Client: A tryptophan sits among the charged residues of one helix in our target, a DUF1871 domain-containing protein from Bacteroidota. What suits this surface?

The target sequence is: MTFSEKKIYDAIDLILWEDWDPIGINDNENIRDEYQGYTPLIFRLKMQGADEVKISKYLFELAWENMGMTSDMEHCRFVAHKIFEI

The starting nanobody is: QVQLQESGGGLVQPGGSLRLSCAASGFTFDDYVVSWVRQAPEKGLEWVSTILDVPPRGYYKDSVKGRFTVSRDNAKNTLYLQMNSLKPEDAAQYYCARLNRFDPRTQEPIFDLRGQGTQVTVSS

Consultant: The structures and outcomes are all computed rather than measured, so read every effect on binding as a prediction. Residues are numbered sequentially along each chain, not by an antibody scheme. Each mutant is compared with the baseline, the best design so far. Initially that is the starting nanobody, which has no reliable placement on the target.

Client: What does D30K do in the binder's CDR1?

Consultant: Predicted affinity falls. The swap turns a short acidic side chain into a long basic one. Neither version docks convincingly, so I can't tie the loss to a particular charge pair.

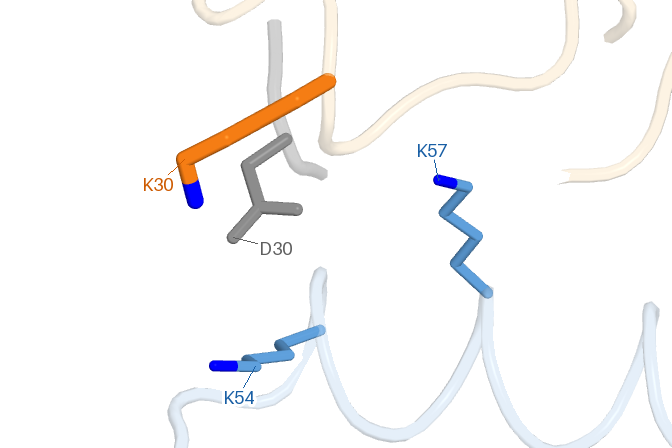
D30K is shown with the old side chain in gray, the new one in orange, and target residues Lys54 and Lys57 in blue. Each close-up shows one of several predicted models, with close polar atoms joined by dashes; the text counts only contacts that most of the models share.

Client: And Y32W, in the same loop?

Consultant: This mutant lowers predicted affinity. Tryptophan keeps the position aromatic but adds bulk and gives up tyrosine's hydroxyl. With both poses uncertain, either difference could matter.

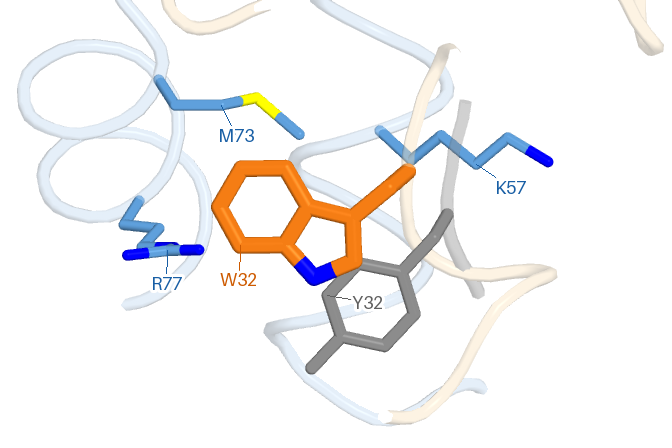
Y32W is shown with target residues Lys57, Met73 and Arg77.

Client: How about L52N in CDR2?

Consultant: Predicted affinity drops. A hydrophobic side chain becomes a polar amide of similar size, which generally costs more to bury, though there are no dependable contacts to confirm that explanation.

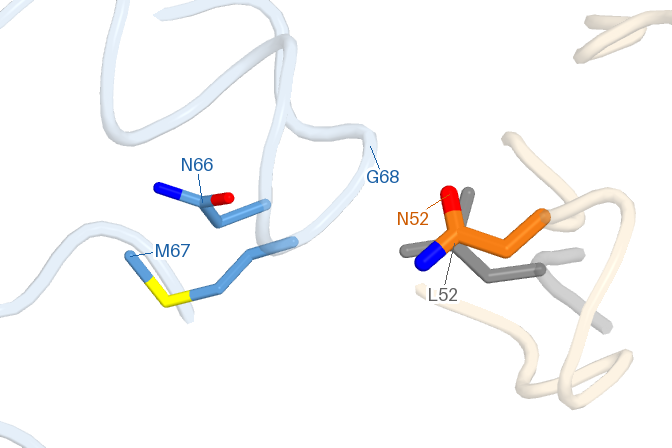
L52N appears with target Asn66, Met67 and Gly68, the old binder laid onto the new pose.

Client: What happens with D30R?

Consultant: It falls below the baseline in predicted affinity, and its placement is unresolved. Arginine and lysine both lose to aspartate, suggesting that this binder position prefers negative charge to a long, positive side chain.

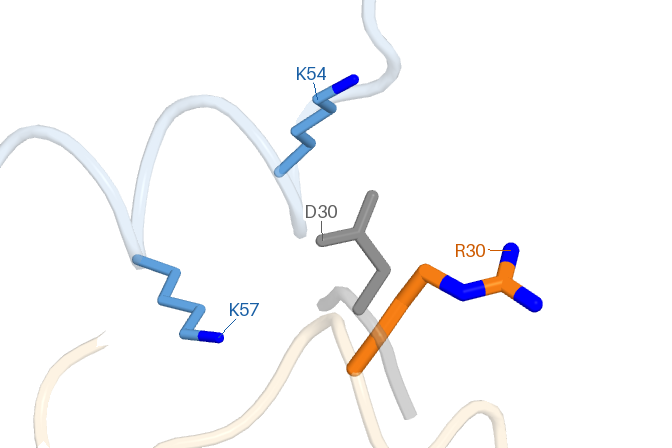
D30R is drawn with the target's Lys54 and Lys57.

Client: In CDR3, what comes of N100Y?

Consultant: A fall in predicted affinity. A small amide gives way to a large aromatic ring, but without a trustworthy pose I can't say whether the ring crowds the target or disturbs its own loop.

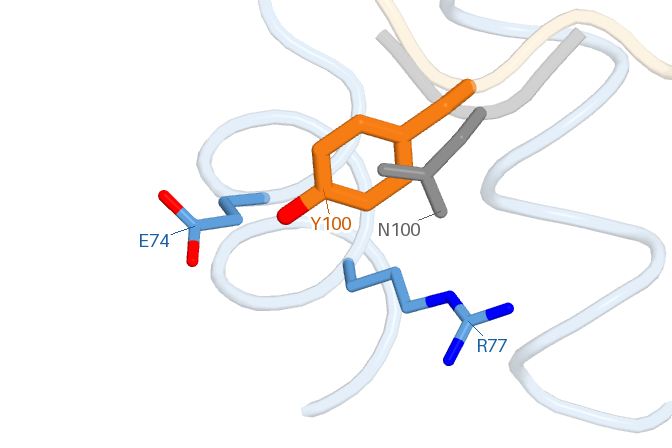
N100Y is shown alongside target Glu74 and Arg77.

Client: What about T50S in CDR2?

Consultant: Predicted affinity is about the same, so the baseline keeps Thr50. Serine retains the hydroxyl and sheds a methyl group, a modest change that leaves the docking unsettled.

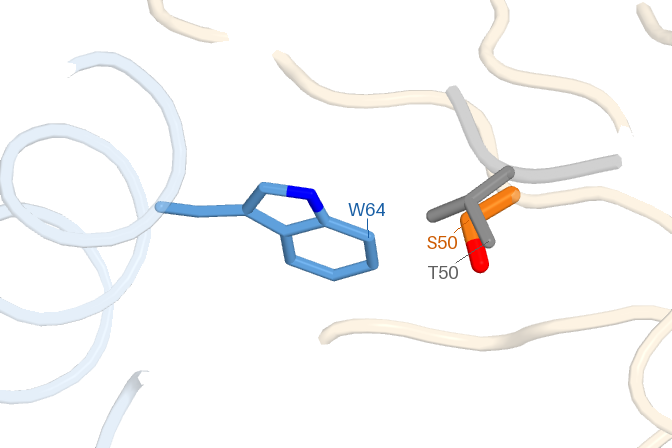
T50S is shown with the target's Trp64.

Client: How does Y32Q fare?

Consultant: Predicted affinity goes down. Glutamine can hydrogen bond but has no ring. Since tryptophan also loses here, tyrosine's particular size and shape may matter, although the uncertain poses can't show how.

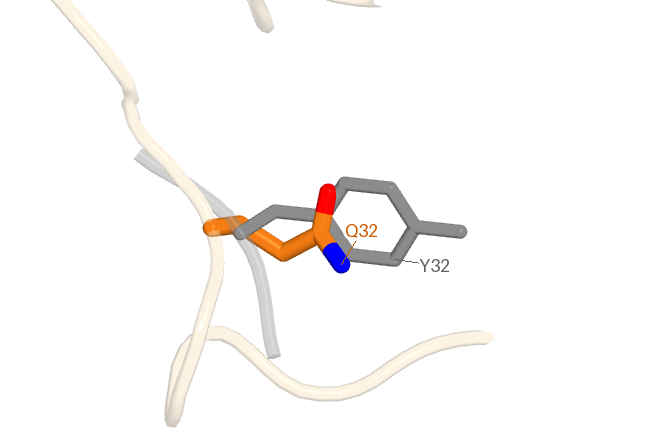
Y32Q appears with the old binder laid onto the new pose and no target residue close enough to draw.

Client: And T50Q?

Consultant: The swap reduces predicted affinity, again with no clear binding mode. Glutamine is polar like threonine and serine but reaches farther, so I infer that room at binder position 50 may be limited.

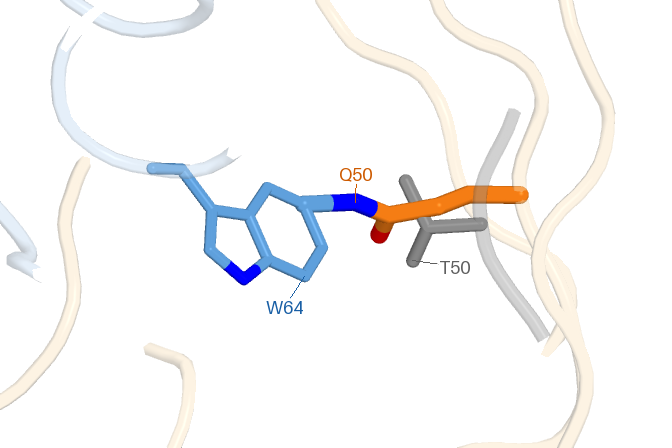
T50Q is drawn with target Trp64.

Client: What does V54I do in CDR2?

Consultant: Predicted affinity falls. Isoleucine is branched and hydrophobic like valine, with just an extra methylene. Even conservative swaps can carry a cost, and no reliable contacts explain this one.

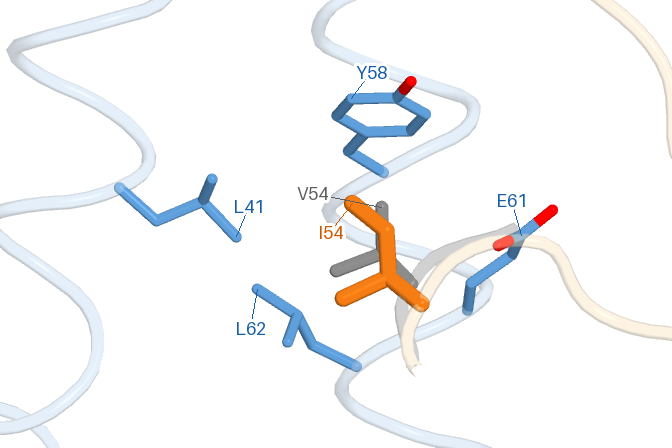
V54I is shown with target Leu41, Tyr58, Glu61 and Leu62.

Client: And L99W in CDR3?

Consultant: This mutant loses predicted affinity. A broad, rigid indole may be harder to accommodate than leucine at the base of the loop, but neither model settles where the binder sits.

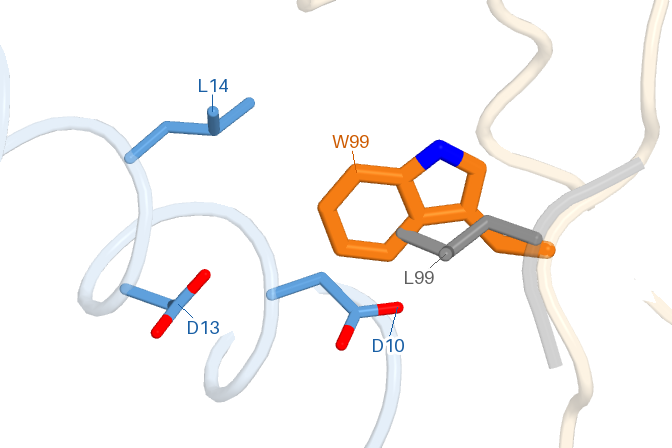
L99W appears with target Asp10, Asp13 and Leu14, the old binder superimposed on the new pose.

Client: What is the effect of N100P?

Consultant: Predicted affinity declines. Proline restricts the backbone and removes its amide hydrogen. Like tyrosine, it also discards asparagine's side-chain amide, and the doubtful poses don't separate these possible causes.

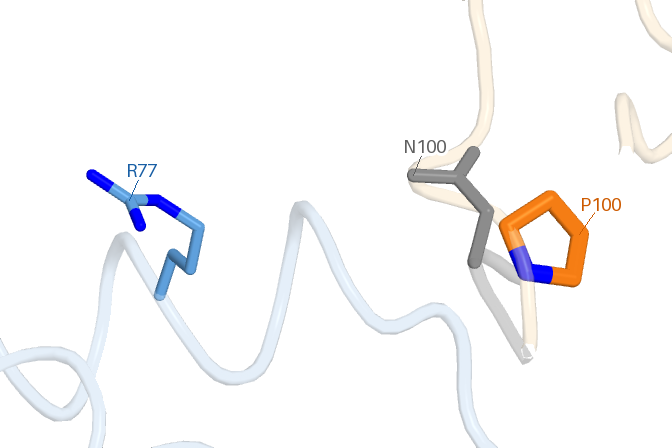
N100P is drawn with the target's Arg77.

Client: How does T50Y compare with the baseline?

Consultant: Its predicted affinity is lower. The placement remains uncertain, but the series at binder position 50 fits a size limit: serine is tolerated, while the larger glutamine and tyrosine are not.

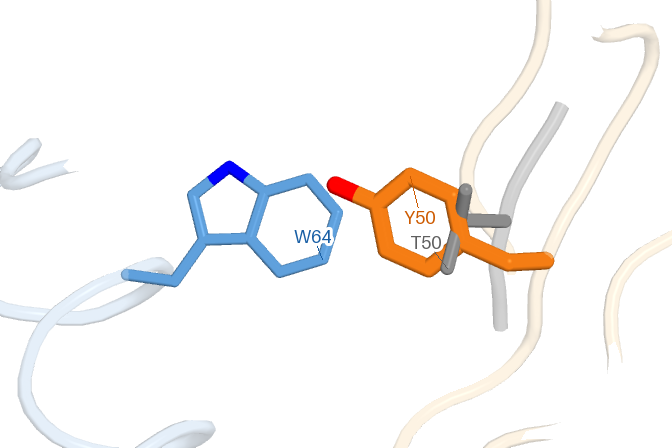
T50Y is shown alongside target Trp64.

Client: What about Q107L, farther along CDR3?

Consultant: Predicted affinity falls, leaving the starting nanobody as the baseline. Leucine replaces a hydrogen-bonding amide with hydrocarbon, and there is no credible interface from which to read a cause.

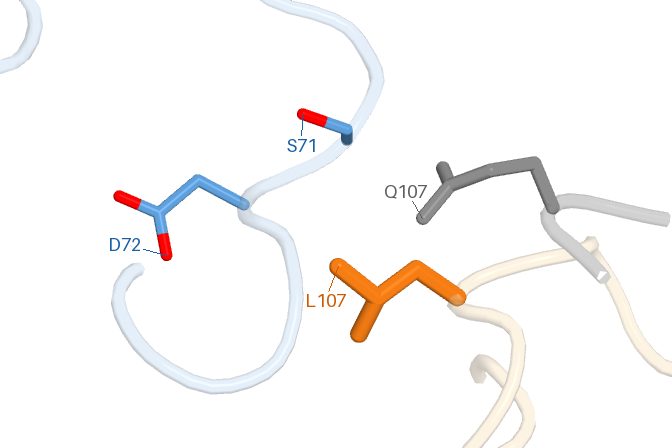
Q107L appears with target Ser71 and Asp72, the old binder overlaid on the new pose.

Client: And Y59D in CDR2?

Consultant: Predicted affinity rises sharply, and this mutant becomes the baseline. With Tyr59 the binder has no dependable placement. With Asp59 it takes a defined pose, in which the new residue hydrogen bonds to the target's Trp64.

Tryptophan is largely hydrophobic, but its ring NH is a donor that suits a carboxylate. I infer that a short acceptor fits here better than a bulky phenol, though this swap can't distinguish gaining the bond from removing the ring.

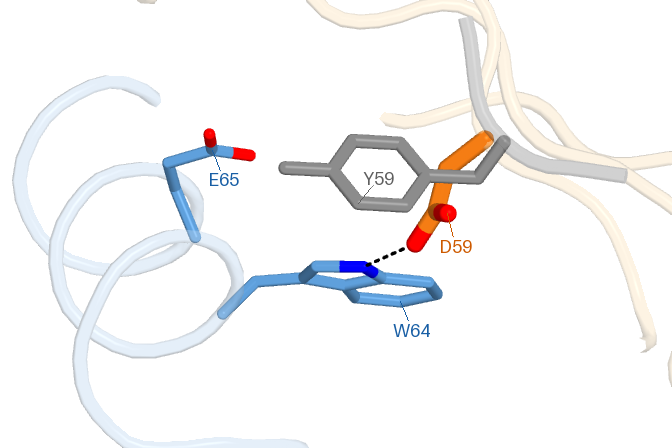
Y59D is shown with target Trp64 and Glu65.

Client: With Asp59 carried forward, what does N100Q do?

Consultant: Predicted affinity holds roughly steady, and Asn100 stays. Both binder residues make a backbone-to-backbone hydrogen bond with target Met73. The longer glutamine also rests against that methionine, to no evident benefit. The main-chain bond may be what matters, although the earlier tyrosine and proline results, on the starting baseline, caution against assuming that any residue will do.

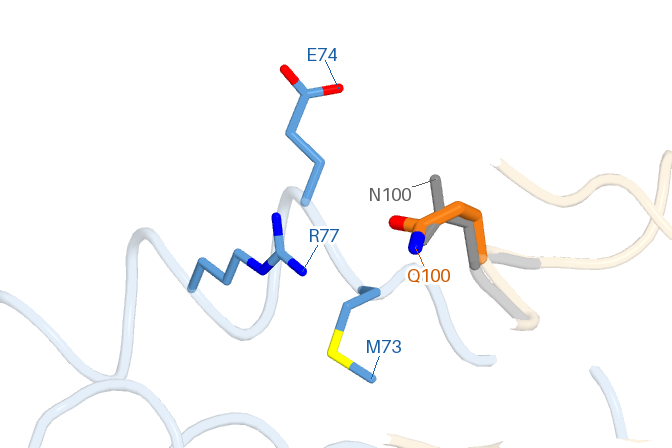
N100Q is drawn with target Met73, Glu74 and Arg77.

Client: What comes of F111V in CDR3?

Consultant: A rise in predicted affinity, so Val111 joins Asp59 in the baseline. Neither phenylalanine nor valine touches the target consistently, and the differences appear elsewhere. Binder Leu52 now lies against target Glu65, and binder Arg101 shifts its packing from target Asp72 to Thr70. The binder's Trp47 and Phe102 lose contact with target Met69, while its Asp59 comes near target Glu65, a potentially repulsive pairing.

The smaller side chain may let CDR3 settle differently, but these mixed changes don't single out a cause.

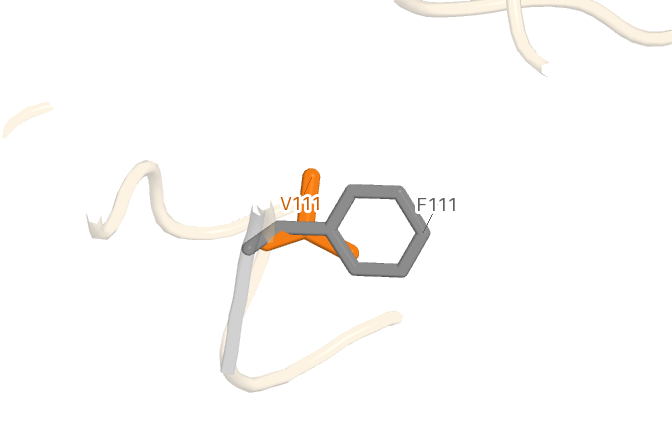
F111V is shown with no target residue near enough to draw.

Client: How about P55A in CDR2?

Consultant: There is little change in predicted affinity, so the baseline retains Pro55. Either residue sits against target Glu65. Elsewhere, binder Asp30 gains a salt bridge to target Lys54, and binder Val33 and Val54 gain packing with target Met73 and Glu65, respectively. The binder also loses packing from Leu52, Asp53 and Val54 onto target Glu65, Lys57 and Leu62, in that order. The gains and losses plausibly cancel.

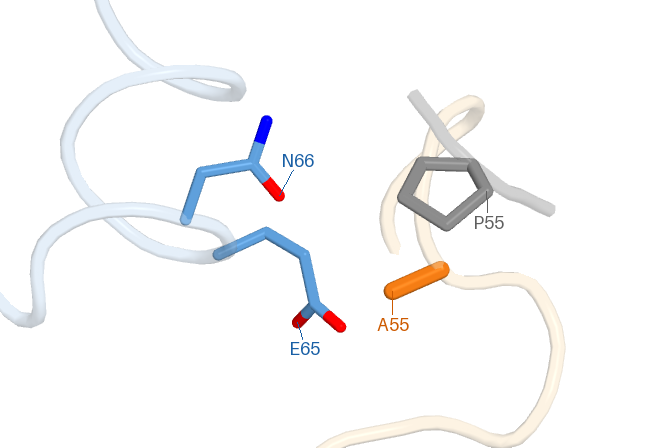
P55A is shown with target Glu65 and Asn66.

Client: What does V33D do in CDR1?

Consultant: Predicted affinity falls steeply, and the swap is not kept. Binder Val33 nestles against target Phe60, whereas the aspartate mutant no longer has a reliable pose at all. The likely reason is that a carboxylate is costly to strip of water and gets little in return from the face of a nonpolar ring.

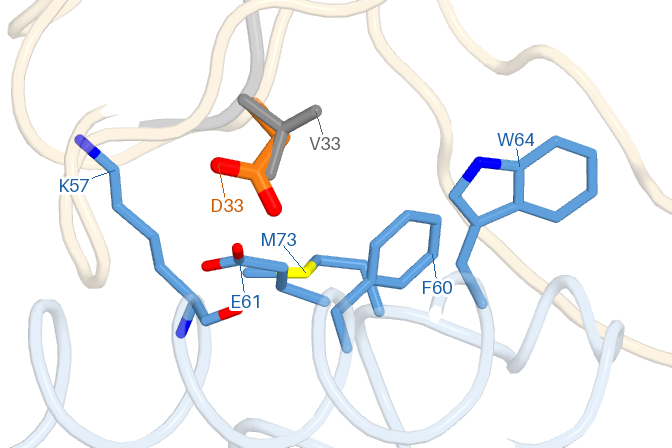
V33D is drawn with target Lys57, Phe60, Glu61, Trp64 and Met73.

Client: And F29L, also in CDR1?

Consultant: Predicted affinity rises, and Leu29 enters the baseline. Binder Phe29 only grazes target Lys57, and leucine has no lasting target contact. However, the neighboring binder Asp30 gains salt bridges to target Lys54 and Lys57. A smaller hydrophobic residue may let the loop present that aspartate better. The pairing also offers a possible explanation for D30K and D30R, which would bring positive charge toward those lysines.

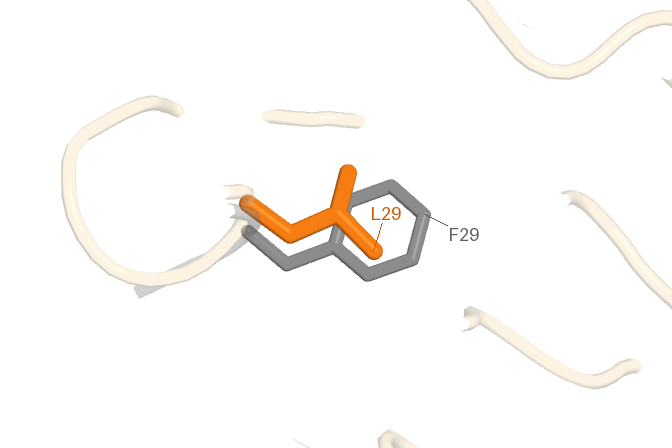
F29L is shown without target residues, as none is close enough to draw.

Client: Which design comes out best overall?

Consultant: The F29L/Y59D/F111V mutant, with far higher predicted affinity than the start and a confidently modeled interface.

Its sequence is: QVQLQESGGGLVQPGGSLRLSCAASGFTLDDYVVSWVRQAPEKGLEWVSTILDVPPRGDYKDSVKGRFTVSRDNAKNTLYLQMNSLKPEDAAQYYCARLNRFDPRTQEPIVDLRGQGTQVTVSS

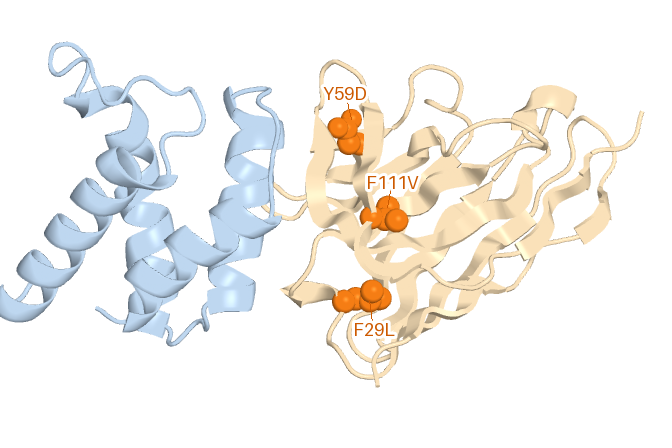
The whole final complex is shown with the target in pale blue, the binder in pale orange, and side chains that differ from the start as orange spheres.

Client: So what does this target want from a binder?

Consultant: The predictions favor a largely hydrophobic enclosure for target Trp64, formed by binder Trp47, Thr50, Leu52, Leu99, Phe102 and Pro104, with Asp59 supplying a hydrogen bond. Position 50 does best small, and positions 52 and 99 as leucine. The target's Phe60 takes nonpolar partners, binder Val33 and Phe102, while binder Val54 fits against target Tyr58, Glu61 and Leu62.

Around that center, they favor complementary charges. The binder's acidic Asp30, Asp31 and Asp53 meet the target's Lys54 and Lys57 patch, and binder Arg57 and Arg101 pair with target Glu65 and Asp72, respectively. The match is imperfect, since binder Asp53, Asp59 and Arg72 also lie near like charges. In CDR3, the backbones of Asn100 and Phe102 should stay available to bond with target Met73 and Ser71. Away from direct contact, smaller aliphatic residues are preferred over phenylalanine at binder positions 29 and 111.

The predictions argue most strongly against aspartate at binder position 33 and tyrosine at 59. With less structural support, they also disfavor positive charge at 30, tryptophan or glutamine at 32, added bulk at 50, 54 or 99, asparagine at 52, tyrosine or proline at 100, and leucine at 107.